The binder covers a helical surface on a lysozyme inhibitor LprI family protein from Undibacterium, where a hydrophobic patch is bordered by charged and polar side chains. The binder is a 64-residue minibinder that meets this surface with its second and third helices and the loop between them. All structures and outcomes here are computed predictions, untested by experiment.

Target sequence: MRHLILLFTLACTTSFAHAIDCNKASNTMEINECASIEQQKVEAKLNQVYQRVLKGLEKDHASDRKFAEMKKAFVDAQLAWIKFRKAECDAVYHNNIGGTTRNAMYISCMQVRAKQRIAELEEFEKN

Starting binder: MIERMEELMERLAAISGRNPSASKALELLEDMLEDIQNAGDDPSYSEWEVYAVMSIAAEILADE

Here is the predicted structure of the unmutated complex.
Amino acid sequence: MRHLILLFTLACTTSFAHAIDCNKASNTMEINECASIEQQKVEAKLNQVYQRVLKGLEKDHASDRKFAEMKKAFVDAQLAWIKFRKAECDAVYHNNIGGTTRNAMYISCMQVRAKQRIAELEEFEKN
Amino acid sequence: MIERMEELMERLAAISGRNPSASKALELLEDMLEDIQNAGDDPSYSEWEVYAVMSIAAEILADE
């Protein structure tokens, strides 16, 4: 019996934006693409910081009788924040209906909030 | 991604009566799934937000 082993090489497709100079973005398509690239970086960092702070809570408090309650409060705060950010940026989006411009404004709102949240999580991590 | 979201949502729903965090995560995933199915090429949630909530959901379920 010959088994055809299909080697699925997971081609690691680097989804880098090709050759856009975001310091020189001058039309709506370039501006929207650059806003999307920056959003991906900020959202990835937000998730990394959240997970790092959560792991720090486990390391520092896993033997604490109150750890389950601490973790629940931290998890619930993040879920509430995600819901809040969506609602706030939805309001920004609806106030600025103008096709491609509203997408950039929505992404900017999401990015600003994500940067603020990263700073809040890092302050929480310190003390 | 949708199939994994639906799997997590089913498991979250099963514990939501006793786990308020699971209920909150379920609500967000429901909103995200509706957005994906209805938005076409212009979704309101980024893929990264969806992955963030799915990761939180998986951790809630692992702790049960």

At the start, binder Ala25, Leu28, Val53, Ile56 and Ile60 cover the patch formed by target Tyr50, Val75, Leu79 and Ile82. Around it, binder Lys24, Glu27, Glu49 and Asp63 form salt bridges with target Asp76, Lys83, Arg85 and Lys71, respectively. Each round makes substitutions in the working design, the best binder so far, and is judged against it.

## Round 1: Positions 25, 27, 56 and 59

Ala25 to Asn, Glu27 to Asp, Ile56 to Leu and Glu59 to Asp come together. The alanine and isoleucine touch target Leu79, the isoleucine also Tyr50, and the glutamates engage target Lys83 and Gln51. Predicted affinity is far lower. No reliable pose emerges; a polar asparagine against the hydrophobic patch may contribute, but no substitution can be singled out.

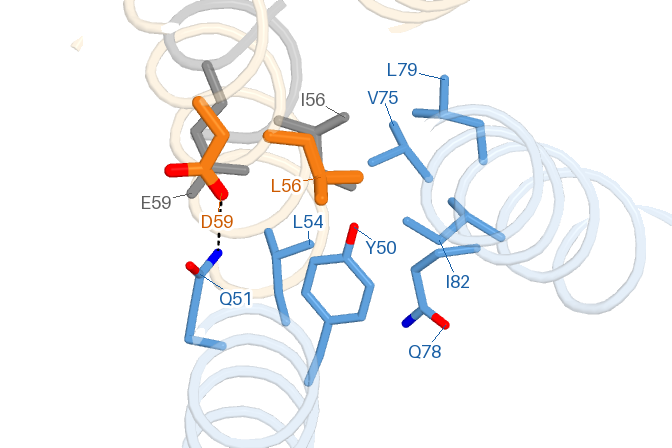
Ile56 to Leu and Glu59 to Asp near target Tyr50, Gln51 and Leu79, with old side chains gray, new ones orange and target residues blue. Here and below, any dashes link polar atoms that lie close in one sampled model; the text goes by what most predictions agree on, which may be fewer bonds.

## Round 2: Position 56

Ile56 to Phe enlarges a side chain resting on target Tyr50 and Leu79. The variant comes out behind in the prediction. The ring also reaches target Val75 and Gln78, but binder Ala25 and Glu27 lose their partners, suggesting that its bulk disturbs the neighbouring helix.

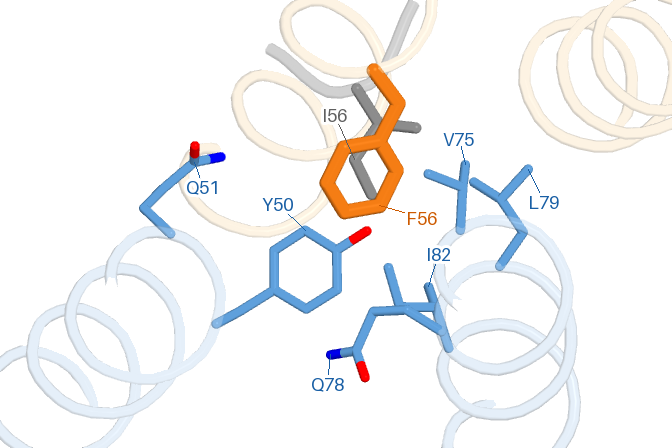
Ile56 to Phe among target Tyr50, Val75, Gln78 and Leu79.

## Round 3: Positions 27, 28, 59 and 63

The substitutions are Glu27 to Lys, Leu28 to Gln, Glu59 to Thr and Asp63 to Asn. The leucine lies against target Leu79, Ile82 and Lys83, while the acids engage target Lys83, Gln51 and Lys71. Computed binding goes down sharply. The binder's placement becomes uncertain, plausibly because two salt bridges and a hydrophobic contact are disrupted at once.

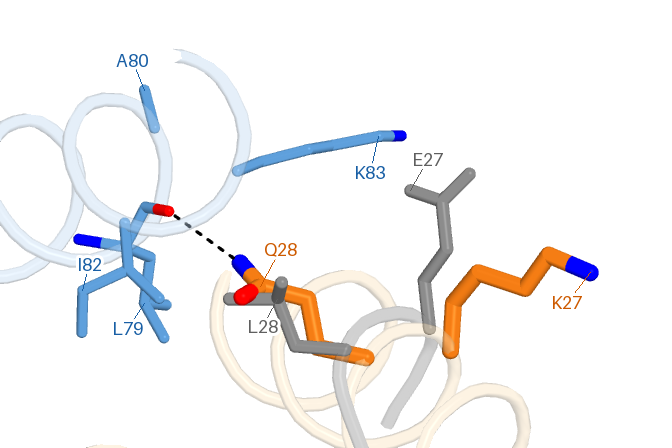
Leu28 to Gln and Glu27 to Lys beside target Leu79, Ile82 and Lys83.

## Round 4: Position 45

Tyr45 to Trp changes a loop residue lying against target Lys86. Predicted affinity is higher, and this becomes the working design. The tryptophan keeps that partner while the pose shifts, bringing binder Ile56 against target Gln78. The broader ring may cover the lysine's hydrocarbon stretch better.

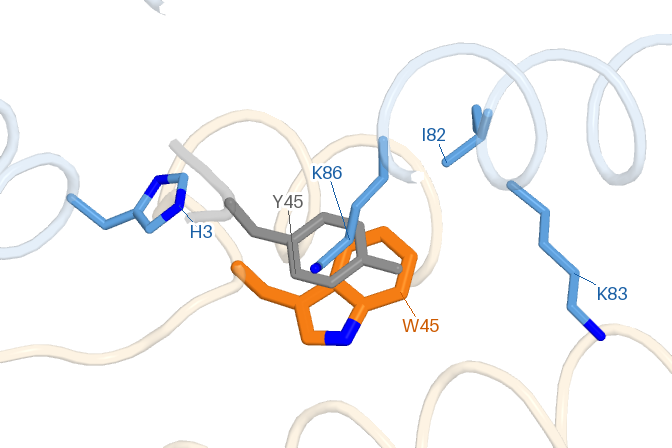
Tyr45 to Trp near target Ile82, Lys83 and Lys86.

## Round 5: Position 40

Gly40 to Leu adds a side chain at a loop position with no consistent target contact. The result is a much poorer predicted binder. There is no dependable pose, and contacts do not explain the loss. The loop may need a backbone shape that glycine adopts more easily.

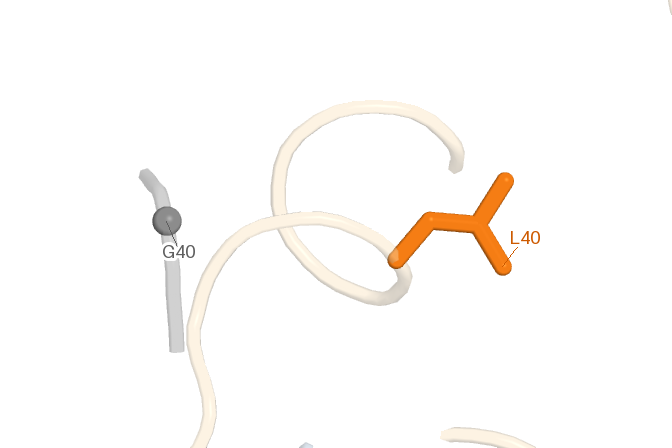
Gly40 to Leu, laid onto the earlier design's pose, with no target residue near enough to draw.

## Round 6: Position 21

Ser21 to Asp replaces a hydrogen-bond partner of target Asp76. Computed binding goes down. The new aspartate touches target Val75 but sits close to Asp76, so repulsion probably replaces a favourable bond.

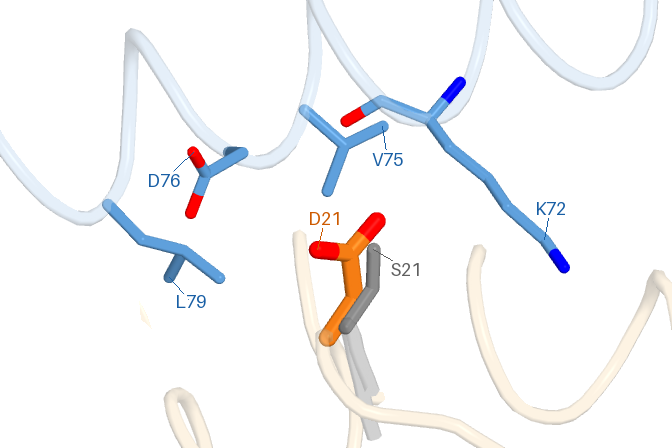
Ser21 to Asp beside target Lys72, Val75 and Asp76.

## Round 7: Positions 41, 44, 56 and 59

This round combines Asp41 to Gln, Ser44 to Gly, Ile56 to Glu and Glu59 to Trp. The aspartate has no regular partner, the serine bonds to target Lys86, the isoleucine touches target Tyr50, Gln78 and Leu79, and the glutamate lies on target Leu54 near Glu58. Predicted affinity is about the same, and the working design stays.

In a shifted pose, binder Glu56 hydrogen-bonds to target Tyr50, while binder Trp59 bonds to target Gln51 and covers Leu54 and Lys71. Gains and losses may cancel.

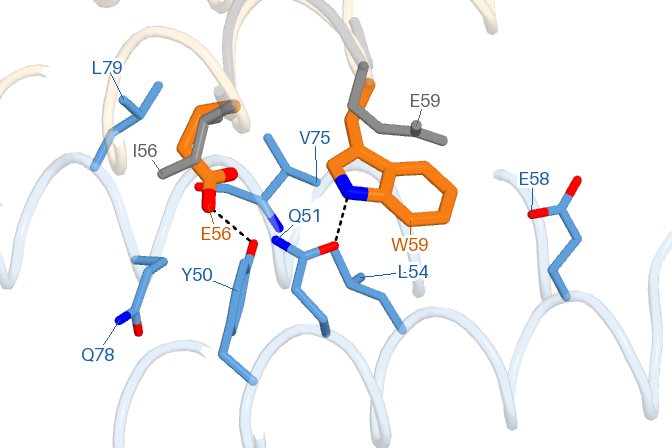
Ile56 to Glu and Glu59 to Trp near target Tyr50, Gln51, Leu54 and Leu79.

## Round 8: Position 49

Glu49 to Lys reverses the charge of a residue that currently touches target Met110. The variant falls far behind in the prediction. The lysine lies against target Tyr106, the pose shifts, and binder Trp45 leaves target Lys86. Repulsion from nearby target Arg85 and Lys86 is a likely cause.

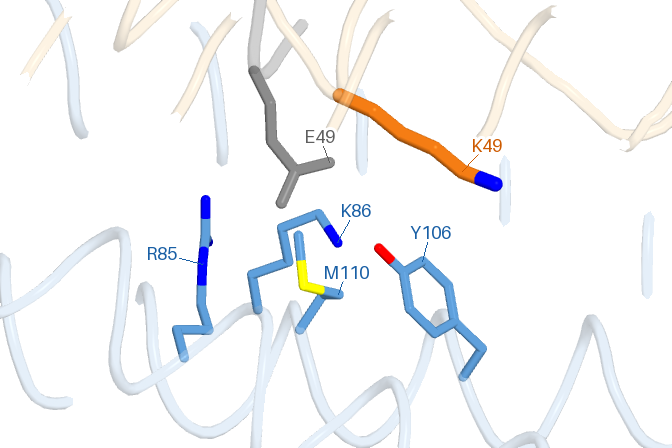
Glu49 to Lys among target Arg85, Lys86, Tyr106 and Met110.

## Round 9: Position 48

Trp48 to Gln removes a large ring from against target Gln40 and Glu43. Computed binding goes up, and the substitution joins Trp45 in the working design. The glutamine touches target Glu43 and makes a backbone hydrogen bond with Asn47. As the pose shifts, binder Leu28 and Trp45 reach target Ile82, and binder Glu49 pairs with target Arg85 again. A smaller residue at this polar edge may let the centre settle better.

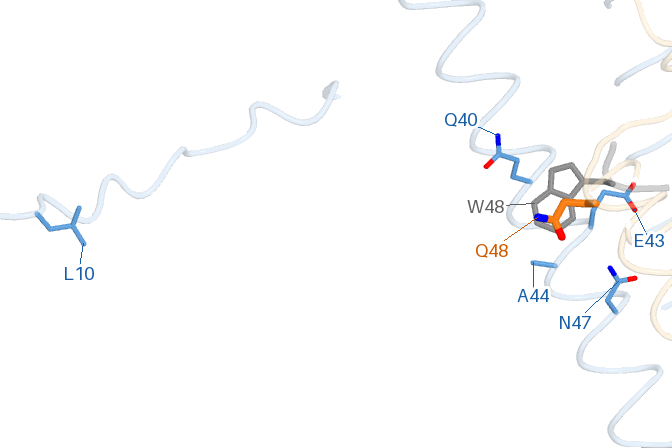
Trp48 to Gln near target Gln40, Glu43, Ala44 and Asn47.

## Round 10: Position 28

Leu28 to Met alters the contact with target Leu79, Ile82 and Lys83. This is a poorer predicted binder. Methionine keeps the same partners, but binder Ala25 loses target Leu79, so leucine's branched shape may fit better.

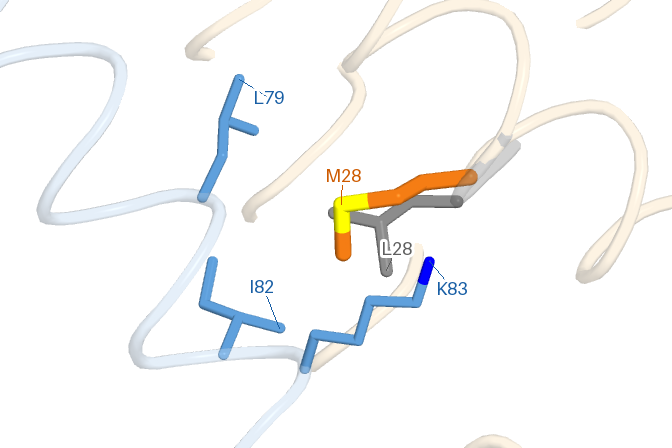
Leu28 to Met against target Leu79, Ile82 and Lys83.

## Round 11: Positions 24, 36, 45 and 51

Lys24 to Leu accompanies Ile36 to Leu, Trp45 to Tyr and Tyr51 to Arg. The lysine pairs with target Asp76 and touches Leu79 near Lys72, the tryptophan covers target Ile82 and Lys86, and the other two lack lasting contacts. Computed binding hardly moves, and nothing is carried forward.

Binder Leu24 keeps only target Leu79, and binder Tyr45 only target Lys86. Since tryptophan is favoured in round 4, another substitution may offset its removal here.

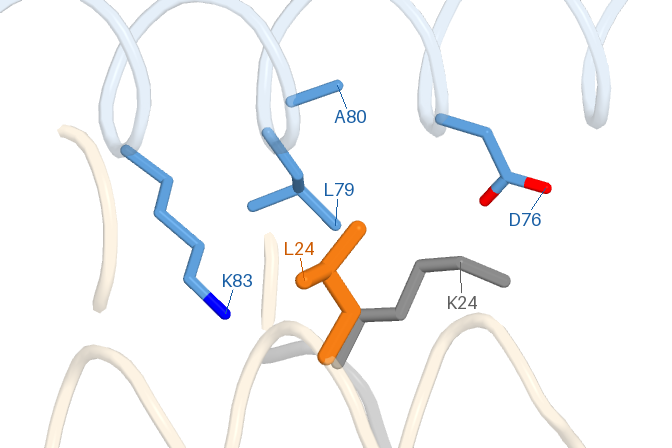
Lys24 to Leu near target Asp76, Leu79 and Ala80.

## Round 12: Position 56

Ile56 to Trp puts the largest side chain where isoleucine meets target Tyr50 and Leu79. Predicted affinity is much lower. The binder cannot be placed with confidence. Together with the phenylalanine result, this suggests limited room, with larger rings costing more.

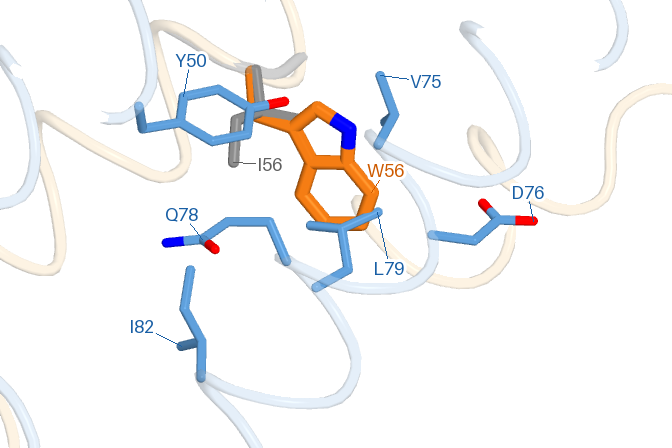
Ile56 to Trp, laid onto the earlier design's pose, near target Tyr50, Val75 and Leu79.

## Round 13: Position 59

Glu59 to Asp shortens a hydrogen-bond partner of target Gln51. The prediction comes out level, so glutamate stays. Aspartate keeps the bond and adds contacts with target Leu54 and Lys71. Either length seems acceptable, making this an unlikely sole cause of the loss in round 1.

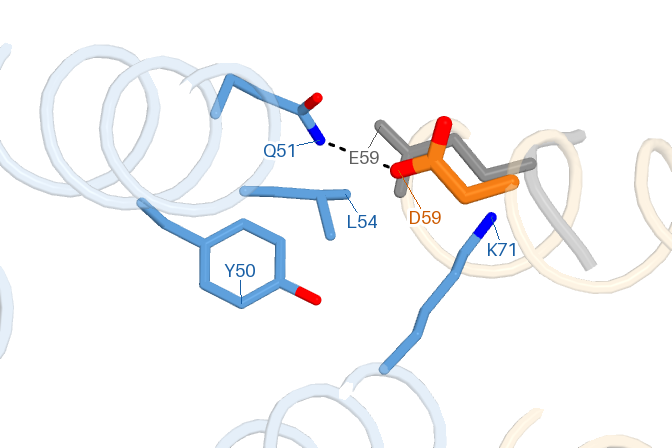
Glu59 to Asp beside target Gln51, Leu54 and Lys71.

## Round 14: Positions 10, 24, 42 and 51

Glu10 to Arg, Lys24 to Met, Asp42 to Ser and Tyr51 to Leu are made together. Only the lysine has consistent contacts, pairing with target Asp76 and touching Leu79 near the like-charged Lys72. The variant comes out ahead in the prediction, and all four enter the working design.

Binder Met24 lies across target Asp76, Leu79 and Ala80, and binder Ser42 hydrogen-bonds to target His94. Binder Pro43 now rests on target Tyr93 and Tyr106 and makes a backbone hydrogen bond with Lys86, while binder Ser44 loses its bonds. Added packing, relief of repulsion or the reseated loop could each contribute.

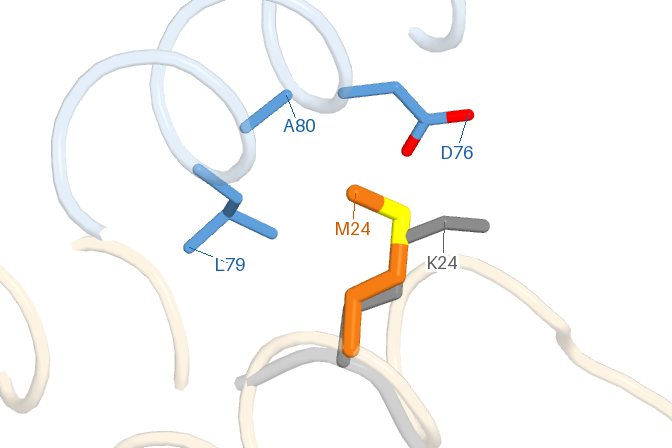
Lys24 to Met against target Asp76, Leu79 and Ala80.

## Round 15: Positions 28, 42, 60 and 63

The substitutions are Leu28 to Val, Ser42 to Ala, Ile60 to Asp and Asp63 to Tyr. The leucine touches target Leu79, Ile82 and Lys83, and the others meet target His94, Val75 and Lys71, respectively. Computed binding drops steeply.

Binder Val28 misses target Ile82, binder Asp60 has no stable partner, and binder Tyr63 trades the salt bridge for a hydrogen bond to target Glu58. Reduced hydrophobic cover probably matters, though the effects cannot be separated.

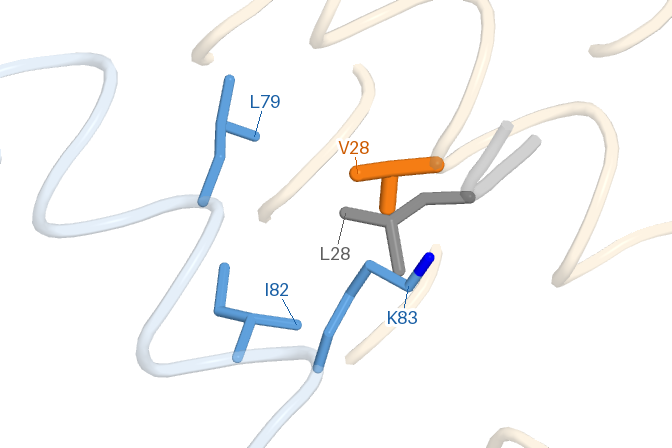
Leu28 to Val near target Leu79, Ile82 and Lys83.

## Round 16: Position 42

Ser42 to Gly removes the side chain of a residue bonded to target His94. Predicted affinity is essentially unchanged, and serine stays. Glycine only grazes target Tyr93 and His94, while binder Asp41 gains a backbone hydrogen bond with target Tyr93. The serine's bond therefore seems replaceable.

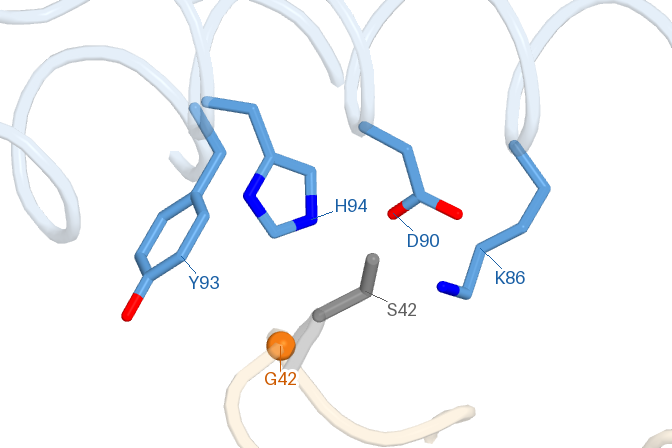
Ser42 to Gly near target Tyr93 and His94.

## Round 17: Positions 24, 48, 49 and 55

Met24 to Trp comes with Gln48 to Glu, Glu49 to Gln and Ser55 to Ala. The methionine covers target Asp76, Leu79 and Ala80, and the others engage target Glu43, Arg85 and Gln51, respectively. The variant is a poorer predicted binder.

It adopts a different pose, with binder Trp24 against target Glu43, Ile82, Lys86 and Met110, and binder Glu48 near the like-charged target Asp76. Added bulk and lost polar pairings may together disfavour the earlier arrangement.

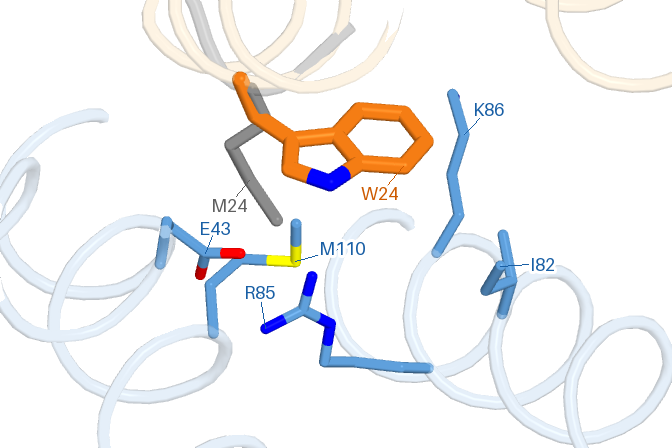
Met24 to Trp, with the old binder laid onto the new pose, near target Glu43, Ile82, Lys86 and Met110.

## Round 18: Position 60

Ile60 to Leu reshapes the side chain on target Val75. Computed binding holds steady, and isoleucine is retained. Leucine only brushes that valine, suggesting that tight packing here is not essential.

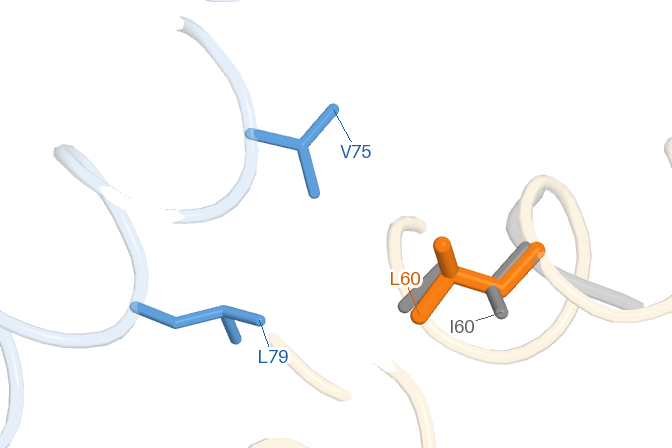
Ile60 to Leu near target Val75 and Leu79.

## Round 19: Position 41

Asp41 to Glu lengthens a loop residue in faint contact with target Tyr93 and His94. The prediction shows little difference, so the working design stands. The contact stays marginal and the charge is unchanged, which probably explains the tie.

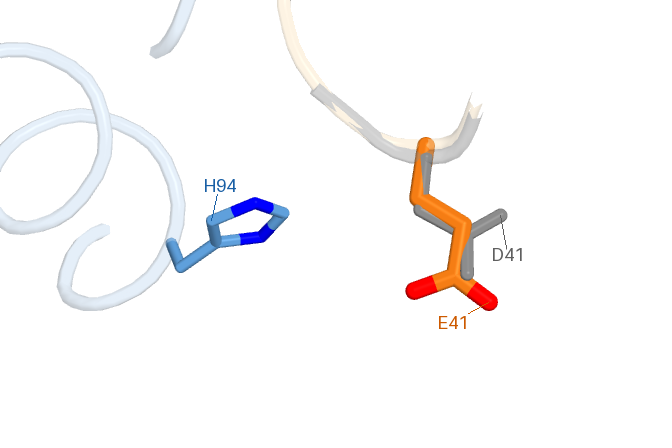
Asp41 to Glu near target His94.

## The resulting design and what the target wants

The best design comes from round 14 and is a far better predicted binder than the start, with a confidently modelled interface. It carries Glu10 to Arg, Lys24 to Met, Asp42 to Ser, Tyr45 to Trp, Trp48 to Gln and Tyr51 to Leu.

Final binder: MIERMEELMRRLAAISGRNPSASMALELLEDMLEDIQNAGDSPSWSEQEVLAVMSIAAEILADE

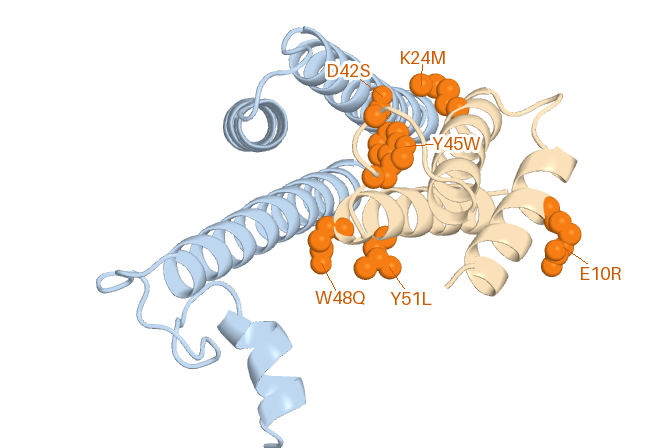
The whole final complex, with the target pale blue, the binder pale orange and side chains that differ from the start as orange spheres.

The predictions favour compact hydrophobic side chains over target Tyr50, Val75, Leu79 and Ile82, supplied by binder Ala25, Leu28, Val53, Ile56 and Ile60. Beside this core, single substitutions support tryptophan at binder position 45, against target Lys86, and glutamine over tryptophan at binder position 48. Binder Met24 and the loop arrangement that puts Pro43 on target Tyr93 and Tyr106 are supported only as part of a group.

The favoured design also keeps acids at binder positions 27, 49 and 63, facing target Lys83, Arg85 and Lys71, though only position 49 is tested alone. Binder positions 41, 42, 59 and 60 tolerate the modest single changes tried. On the binder, the predictions argue against aromatic rings at 56, methionine at 28, leucine in place of Gly40, a negative charge at 21 beside target Asp76, and a positive charge at 49 beside target Arg85.